# An antibody Fv against bacterial acyl carrier protein

The target was a bacterial acyl carrier protein: MNSMHAEIRSFVVTNFLFGDTSRAPGDADSLLATGVVDSTGVLELVEFLEGDLGVPVADHETVPANLDSIDNIARFVDKKRAGVSA

The starting design was an antibody Fv: VH: EVQLVESGGGLVQPGGSLRLSCAASGFNSDYDYVHWVRQAPGKGLEWVASIDLKLGRTYYADSVKGRFTISADTSKNTAYLQMNSLRAEDTAVYYCARDDGKSLYLLGFAYWGQGTLVTVSS VL: DIQMTQSPSSLSASVGDRVTITCRASQSIRRGFAWYQQKPGKAPKLLIYSASKLQSGVPSRFSGSRSGTDFTLTISSLQPEDFATYYCQQYRSYPFTFGEGTKVEIK

The predicted pose of the binder on its target:
């Protein structure tokens, strides 16, 4: 899943770290606990998923298991795309 | 059900201090924010400050930065607004507000207290 | 800072009228936007969040829409309890900002 993780990582670095790759979190690191993302940043993340990746995000899906790390986000995107193809 | 009750308002002279409290039932401290919003008599709404209850991160309007401090004691389900160096333009009803706590991101201010009046007489 | 320009500042309407209030953001806020209703002596009440989503318990005669940075609150058939002041708000970025309000008065 190299391309999906890379795309998500690029968004995180660009939008929350102002392009500073030296501060990029590890793919399993918590985005909220490390302070990379706050509640307004979670809104930007959801807008990215819906607008750029075409993944609809329901309010009940905005939970740490889905969104709180690059790994979690990638897994969530994969799950949503598999479900939508039916 | 979430209920918010503000207290600590009153009459104070310019340069004085007050501490407002926002007592809540049903706070979810895992990803809740508390906000203070004020309304001068006959005027509109002005956001004042916010606190992230989980991380303790704080945000302030420029008009109060350096004079007001937002804090919380989650063991008491209470948020605070310490107001120092008060000015006449700080006269307002002060509301505490929060979202519904069901999402990682803000969905608007779903819950409001009834407000507490602060009067700074010049 | 994001300015929220709300219009009109006041309007007069009769029960049953369709009422439209507008709010413009000075820059893109996507769906980080809400509408509130406030009656004298009371706290604001959330009506619409995420630009167009109806808050639980709010009558379906209220609706919100977005076109770019322009936001509209519509009351399809004004009721006696709808005479109030309405505020828009952006919560996309700190500092959060409100519009100046629209007072809806009985004609």
């Amino acid at each position: 899943m190299n391309s999906m993780h890379a795309e998500i990582r690029s968004f995180v670095v660009t939008n929350f770290l102002f392009g500073d790759t030296s501060r990029a979190p590890g793919d399993a690191d918590s985005l909220l606990a490390t302070g990379v993302v706050d509640s307004t940043g979670v809104l930007e993340l959801v807008e990215f998923l819906e607008g750029d990746l075409g993944v609809p995000v329901a309010d009940h899906e905005t939970v740490p298991a889905n969104l709180d790390s690059i790994d979690n986000i990638a897994r969530f995107v994969d799950k949503k795309r598999a479900g939508v193809s039916a | 059900e979430v209920q918010l009750v503000e207290s600590g308002g009153g009459l104070v002279q310019p340069g004085g201090s007050l501490r407002l409290s926002c007592a809540a039932s049903g706070f979810n401290s895992d990803y809740d924010y508390v906000h203070w919003v004020r309304q001068a008599p006959g005027k509109g709404l002005e956001w004042v400050a916010s606190i992230d209850l989980k991380l303790g991160r704080t945000y302030y309007a420029d008009s109060v930065k350096g004079r007001f401090t937002i804090s919380a004691d989650t063991s008491k389900n209470t948020a605070y607004l310490q107001m120092n160096s008060l000015r006449a333009e700080d006269t307002a009803v002060y509301y505490c507000a929060r979202d519904d706590g069901k999402s990682l991101y803000l969905l608007g201010f779903a819950y409001w207290g009834q407000g507490t009046l602060v009067t700074v007489s010049s | 800072d994001i300015q929220m320009t709300q219009s009109p500042s006041s309007l007069s309407a009769s029960v049953g009228d369709r009422v439209t209030i507008t709010c413009r953001a000075s820059q893109s806020i996507r769906r980080g936007f809400a509408w509130y209703q406030q009656k004298p002596g009371k706290a604001p009440k959330l009506l619409i969040y995420s630009a167009s989503k109806l808050q639980s318990g709010v009558p379906s005669r209220f609706s919100g829409s977005r076109s770019g940075t322009d936001f509209t609150l519509t009351i399809s058939s004004l009721q006696p309890e709808d005479f109030a002041t309405y505020y828009c708000q952006q919560y996309r970025s700190y500092p959060f900002t409100f519009g100046e309000g629209t007072k809806v008065e009985i004609k």

Binder residues are marked HC (heavy chain) or LC (light chain), numbered sequentially along each chain; unmarked residues are the target's. Every structure and binding outcome here was computed, not measured.

HC Leu104 and HC Tyr105, in CDR3, lay on a largely hydrophobic patch spanning Leu32, Val42, Leu43, Val46 and Thr62 to Pro64. Basic LC residues met the acidic Glu44, Glu47, Glu50 and Asp59, while HC CDR1 and CDR2 reached the stretch from Ala33 to Ser39. Each variant was compared with the parent sequence, the best design up to that point.

## HC CDR3 and the helical face

Variant 1 combined HC Tyr105 to Val with LC Tyr49 to His. HC Tyr105 had packed against Val42, Leu43, Val46 and Thr62 and hydrogen-bonded to Asp59; LC Tyr49 had grazed Asp59. With these installed, the binder was predicted to be equivalent, and the parent stayed. The valine kept only Leu43 and Thr62, and the histidine still grazed Asp59, suggesting that the large aromatic ring was dispensable.

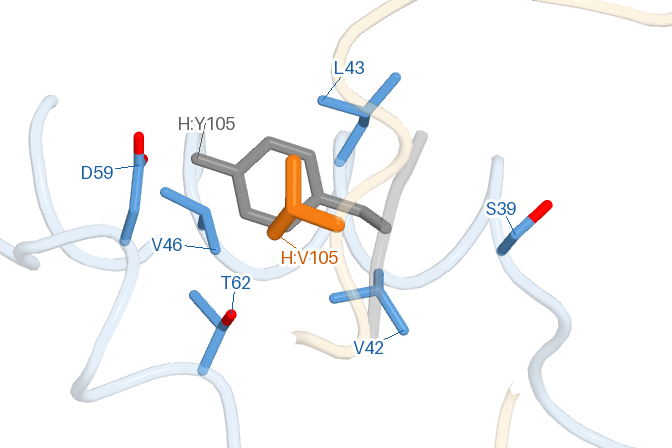
HC Tyr105 to Val near Val42, Leu43, Val46 and Thr62, with the old side chain gray, the new one orange and target residues blue. Only one of the repeated predictions is pictured each time, with dashes for its possible hydrogen bonds; the text counts only contacts that most of the models share.

Variant 2 changed the same HC Tyr105 to Ile, along with HC Leu107 to Ile, where the leucine had brushed Asp59. It won on predicted affinity and became the parent sequence. HC Ile105 retained the tyrosine's packing partners, added Asp59 and made a backbone hydrogen bond to Thr62, while HC Ile107 remained peripheral. A branched side chain longer than valine probably suited the patch, though neither mutation was tested alone.

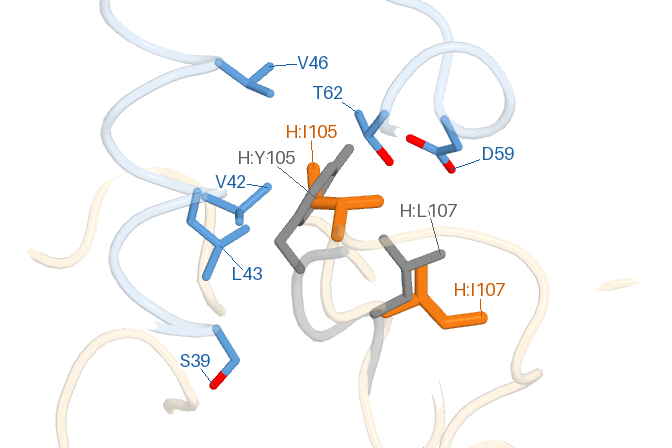
HC Tyr105 to Ile and HC Leu107 to Ile near Val42, Leu43, Val46, Asp59 and Thr62.

Variant 3 carried HC Ile105 to Phe, HC Phe109 to Met and LC Arg92 to Lys. HC Ile105 had covered the patch, HC Phe109 had no steady contact, and LC Arg92 had formed salt bridges with Glu44 and Glu47. The modelled grip was looser than before. The new phenylalanine packed only on Thr62, and the lysine lost both bridges. Either a poorly fitting ring or the loss of arginine's broad, charged head could have been responsible.

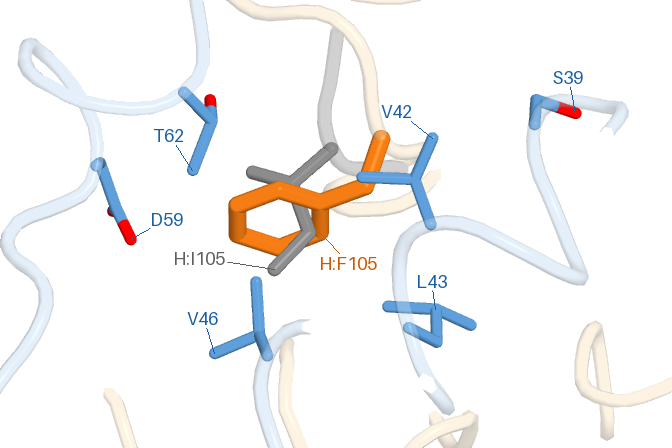
HC Ile105 to Phe near Val42, Leu43, Val46 and Thr62.

## The polar rim

Variant 4 paired HC Thr58 to Lys, at a position without steady contact, with LC Arg31 to Ile, where the arginine had bridged to Glu50. The binder was predicted to be inferior, and no reliable pose emerged. Placing a hydrocarbon beside an acid was a plausible cost, but there were no contacts to confirm it.

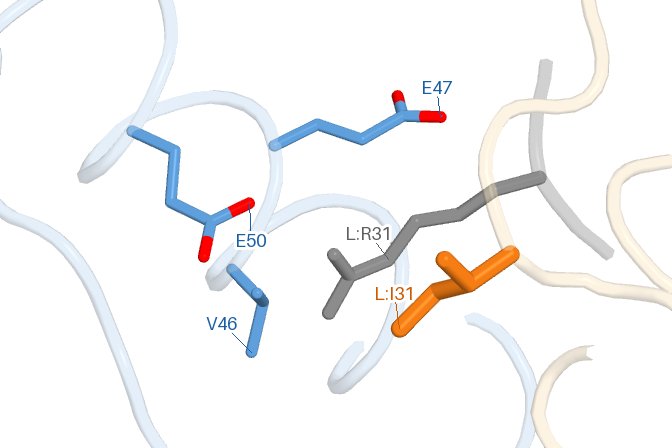
LC Arg31 to Ile near Val46, Glu47 and Glu50.

Variant 5 introduced HC Leu106 to Ser, LC Arg30 to Ala and LC Ser93 to Arg. The old residues had, respectively, packed on Ser39, bridged to Glu47 and grazed Thr40. It came out ahead on computed affinity, and all three were carried forward. HC Ser106 brushed Leu43, LC Ala30 still packed on Glu47, and LC Arg93 lightly touched Thr40 and Glu44. HC Arg57 gained a hydrogen bond to the Gly35 backbone. The lost bridge may have been redundant, since LC Arg92 also served Glu47.

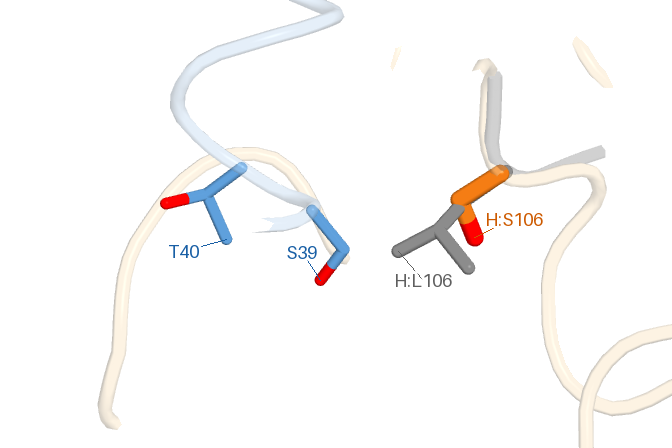
HC Leu106 to Ser near Ser39 and Thr40.

Variant 6 joined HC Lys54 to Tyr with HC Arg57 to Asn. The lysine had no steady contact, while the arginine had packed on Gly35 and bonded to its backbone. The predicted grip was far looser. The tyrosine skimmed Leu32 and Pro64, the asparagine lost contact, and the hydrogen bonds from HC Tyr33 to Ser39 and HC Tyr59 to Asp38 disappeared. Asparagine was probably too short to anchor this loop.

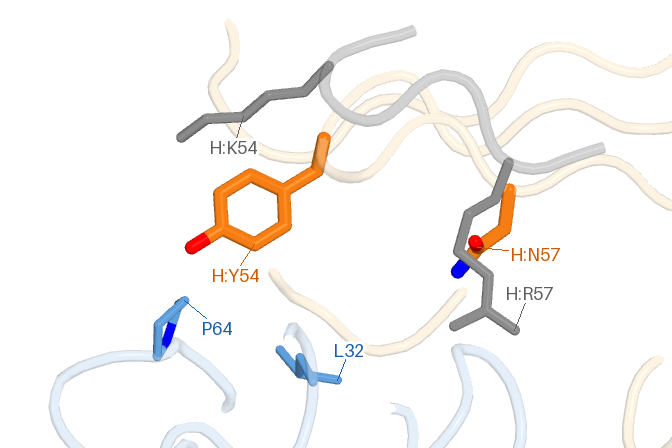
HC Arg57 to Asn and HC Lys54 to Tyr, with Leu32 and Pro64 drawn and the old binder laid onto the new pose.

Variant 7 made HC Asp99 to Asn and HC Phe109 to Met, neither at a position in steady contact. The model rated the binder equivalent, so the parent stood. Both new residues stayed off the target, and gains elsewhere, at Ser39 and Val57, apparently offset packing lost at Asp38, Val46 and Leu67.

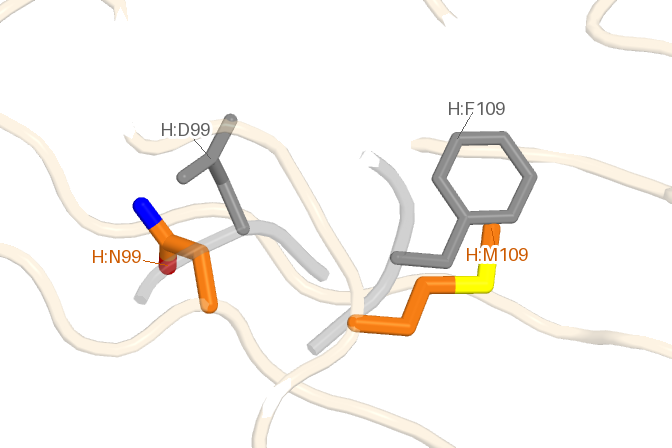
HC Asp99 to Asn and HC Phe109 to Met, with no target residue close enough to draw.

## The central patch and its neighbours

Variant 8 combined HC Ile105 to Asn with LC Phe96 to Asn. The isoleucine had sat on the central patch and the phenylalanine on Thr40. It lost heavily on predicted affinity and could not be placed with confidence. Polar amides were likely poor substitutes for nonpolar packing, though the blame could not be divided.

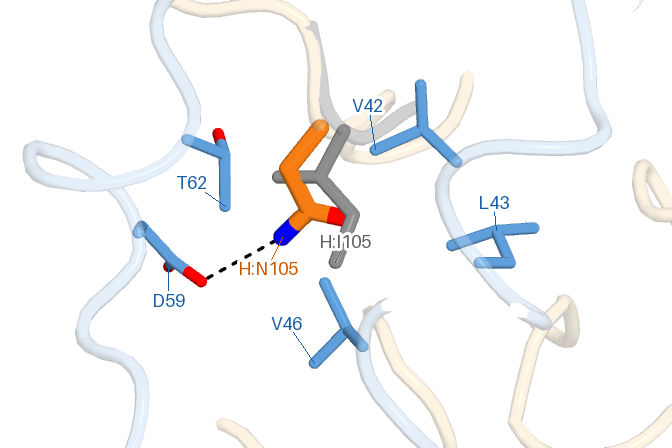
HC Ile105 to Asn near Val42, Leu43, Val46, Asp59 and Thr62.

Variant 9 took the same HC Ile105 to Val and added LC Lys53 to Ala, where the lysine had bridged to Asp59. Its computed grip was looser than the parent's. The valine no longer reached Val42 or Val46, and the alanine only grazed Asp59. LC Arg31 picked up a bridge to Asp59, seemingly too little compensation.

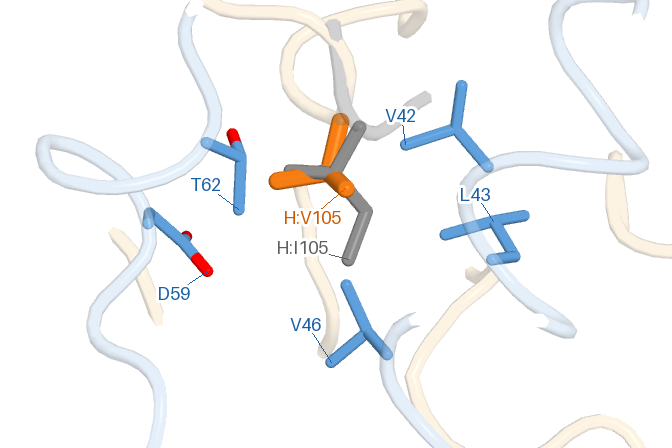
HC Ile105 to Val near Val42, Leu43, Val46, Asp59 and Thr62.

Variant 10 repeated HC Ile105 to Val alongside HC Tyr59 to His and HC Ser106 to Thr. HC Tyr59 had packed on and hydrogen-bonded to Asp38, and HC Ser106 had brushed Leu43. The binder was predicted to be far inferior. The histidine lost Asp38, the valine missed Val46 and Asp59, and the threonine just touched Ser39. HC Arg57 also released Gly35 and LC Arg92 released Glu47, suggesting damage on both flanks.

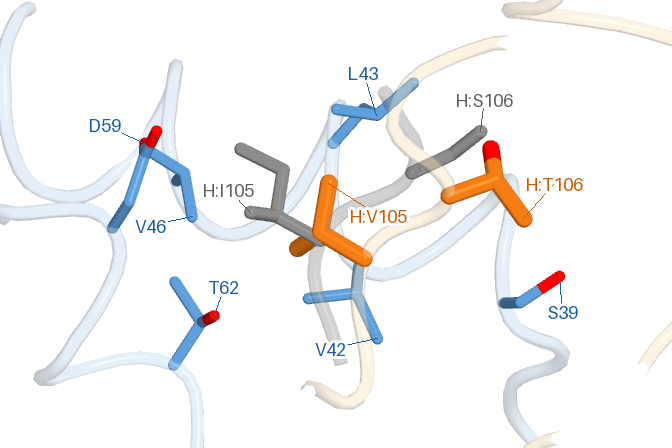
HC Ile105 to Val and HC Ser106 to Thr near Ser39, Val42, Leu43 and Thr62.

Variant 11 paired HC Leu104 to Pro with LC Arg31 to Ser. The leucine had nestled among Leu32, Val42, Thr62, Val63, Pro64 and Leu67, bonding backbone to backbone with Thr62; the arginine had bridged to Glu50. Predicted affinity fell far below the parent's, with no trustworthy pose. Proline lacks a backbone NH and leucine's reach, and serine lacks a charge, so either could have hurt.

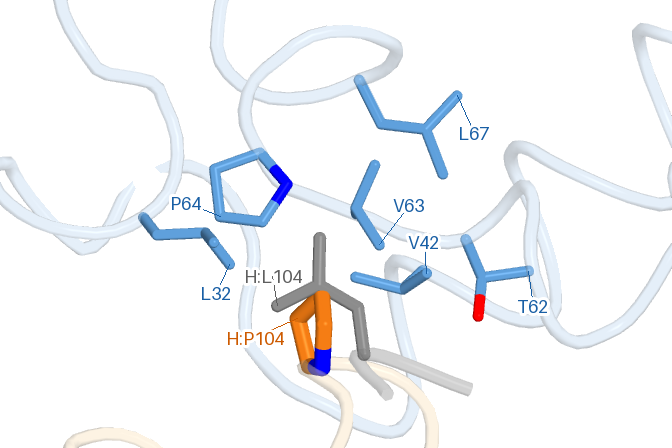
HC Leu104 to Pro near Leu32, Val42, Thr62, Val63 and Pro64.

## Around Ser39 and Pro64

Variant 12 carried HC Tyr31 to Gln and LC Tyr94 to Phe, where the tyrosines had packed on Pro64 and Thr40, respectively. The modelled grip was far looser, and the pose was uncertain. Losing a ring against proline or a hydroxyl near a polar stretch might have mattered, but the cause remained unresolved.

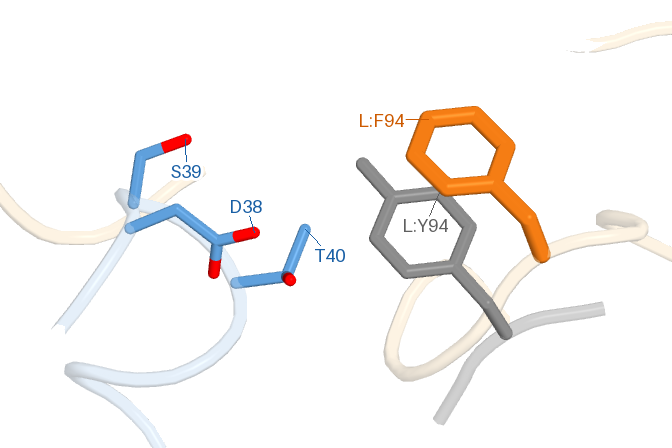
LC Tyr94 to Phe near Asp38, Ser39 and Thr40.

Variant 13 revisited HC Lys54 to Tyr, now with HC Gly108 to Tyr; neither old residue had steady contact. The binder was predicted to be superior and became the parent sequence. Neither tyrosine engaged the target, but HC Tyr33 and the HC Leu104 backbone gained hydrogen bonds to Ser39, so the benefit was perhaps indirect, through loop shape. This also pointed to HC Arg57 to Asn as the likelier problem in variant 6.

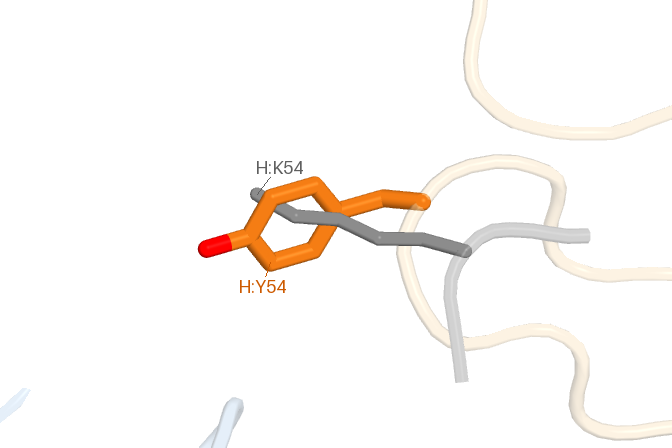
HC Lys54 to Tyr, with no target residue close enough to draw.

Variant 14 combined HC Tyr33 to Ile with HC Asp99 to Asn. The tyrosine had packed on and hydrogen-bonded to Ser39, while the aspartate had no steady contact. It won on computed affinity, and both were kept. The isoleucine barely reached Ser39 and the asparagine stayed clear, but HC Asp52 took over the hydrogen bond, HC Tyr54 met Pro64 and HC Leu55 met Asp38. The smaller side chain may have let CDR2 settle closer.

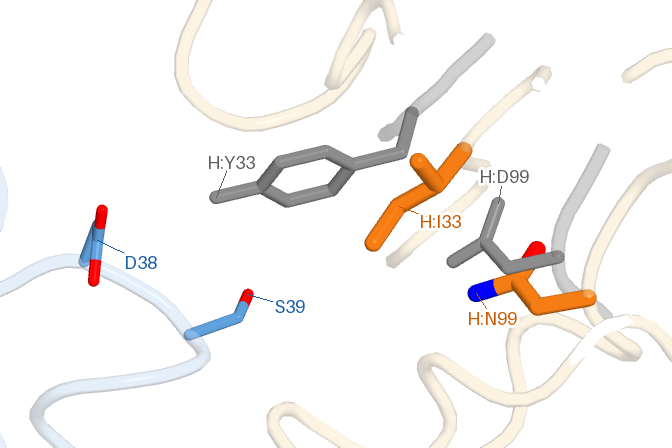
HC Tyr33 to Ile and HC Asp99 to Asn near Asp38 and Ser39.

Variant 15 paired HC Leu104 to Phe with LC Ser28 to Asp. The leucine had filled its hydrophobic site, with backbone bonds to Ser39 and Thr62; the serine had no steady contact. The predicted grip was far looser. The phenylalanine kept most of the packing but lost both bonds, and HC Tyr31 and HC Tyr54 left Pro64. Its bulk probably displaced the loop, though the aspartate, while making no contact, added negative charge against an acidic target.

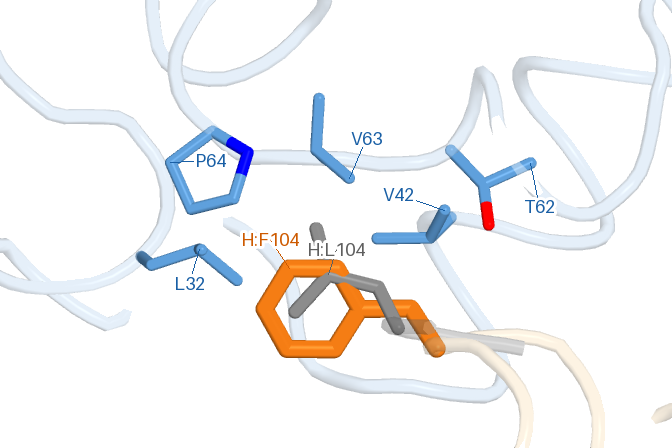
HC Leu104 to Phe near Leu32, Val42, Thr62, Val63 and Pro64.

## The assembled interface

The best design was variant 14, predicted to bind far better than the start, with a confidently modelled interface: VH: EVQLVESGGGLVQPGGSLRLSCAASGFNSDYDIVHWVRQAPGKGLEWVASIDLYLGRTYYADSVKGRFTISADTSKNTAYLQMNSLRAEDTAVYYCARNDGKSLISIYFAYWGQGTLVTVSS VL: DIQMTQSPSSLSASVGDRVTITCRASQSIARGFAWYQQKPGKAPKLLIYSASKLQSGVPSRFSGSRSGTDFTLTISSLQPEDFATYYCQQYRRYPFTFGEGTKVEIK

It retained the mutations of variants 2, 5, 13 and 14.

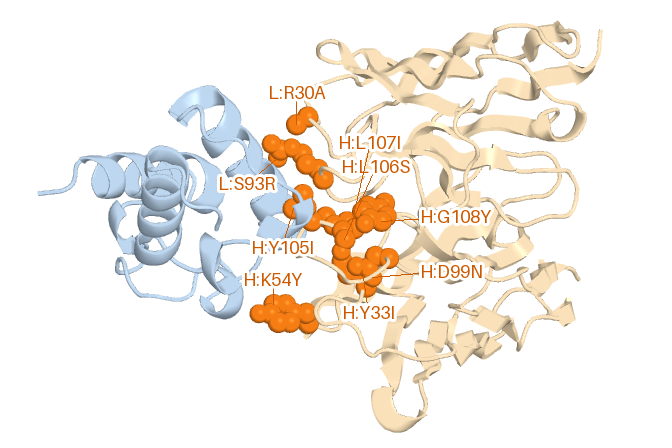
The final complex, with the target pale blue, the binder pale orange and side chains that differ from the start as orange spheres.

## What the target wants

The predictions favored a branched aliphatic centre: leucine at HC 104 against Leu32, Val42, Val63 and Pro64, with its backbone bonded to Ser39 and Thr62, and isoleucine at HC 105 against Val42, Leu43 and Thr62. On the acidic side, they favored LC Arg31, LC Lys53 and LC Arg92, facing Glu50, Asp59, Glu44 and Glu47, while LC 30 could do without its charge.

On the other flank, the preferred design had HC Arg57 reaching the target backbone, HC Tyr59 bonding to Asp38 and HC Asp52 to Ser39. Aromatic rings covered Pro64 (HC Tyr31, HC Tyr54) and Thr40 (LC Tyr94, LC Phe96).

The predictions argued against phenylalanine or proline at HC 104, against aromatic, polar or shorter replacements for HC Ile105, and against shortening the side chains that anchored either flank. Because mutations always came in groups, these preferences remained inferences about individual positions.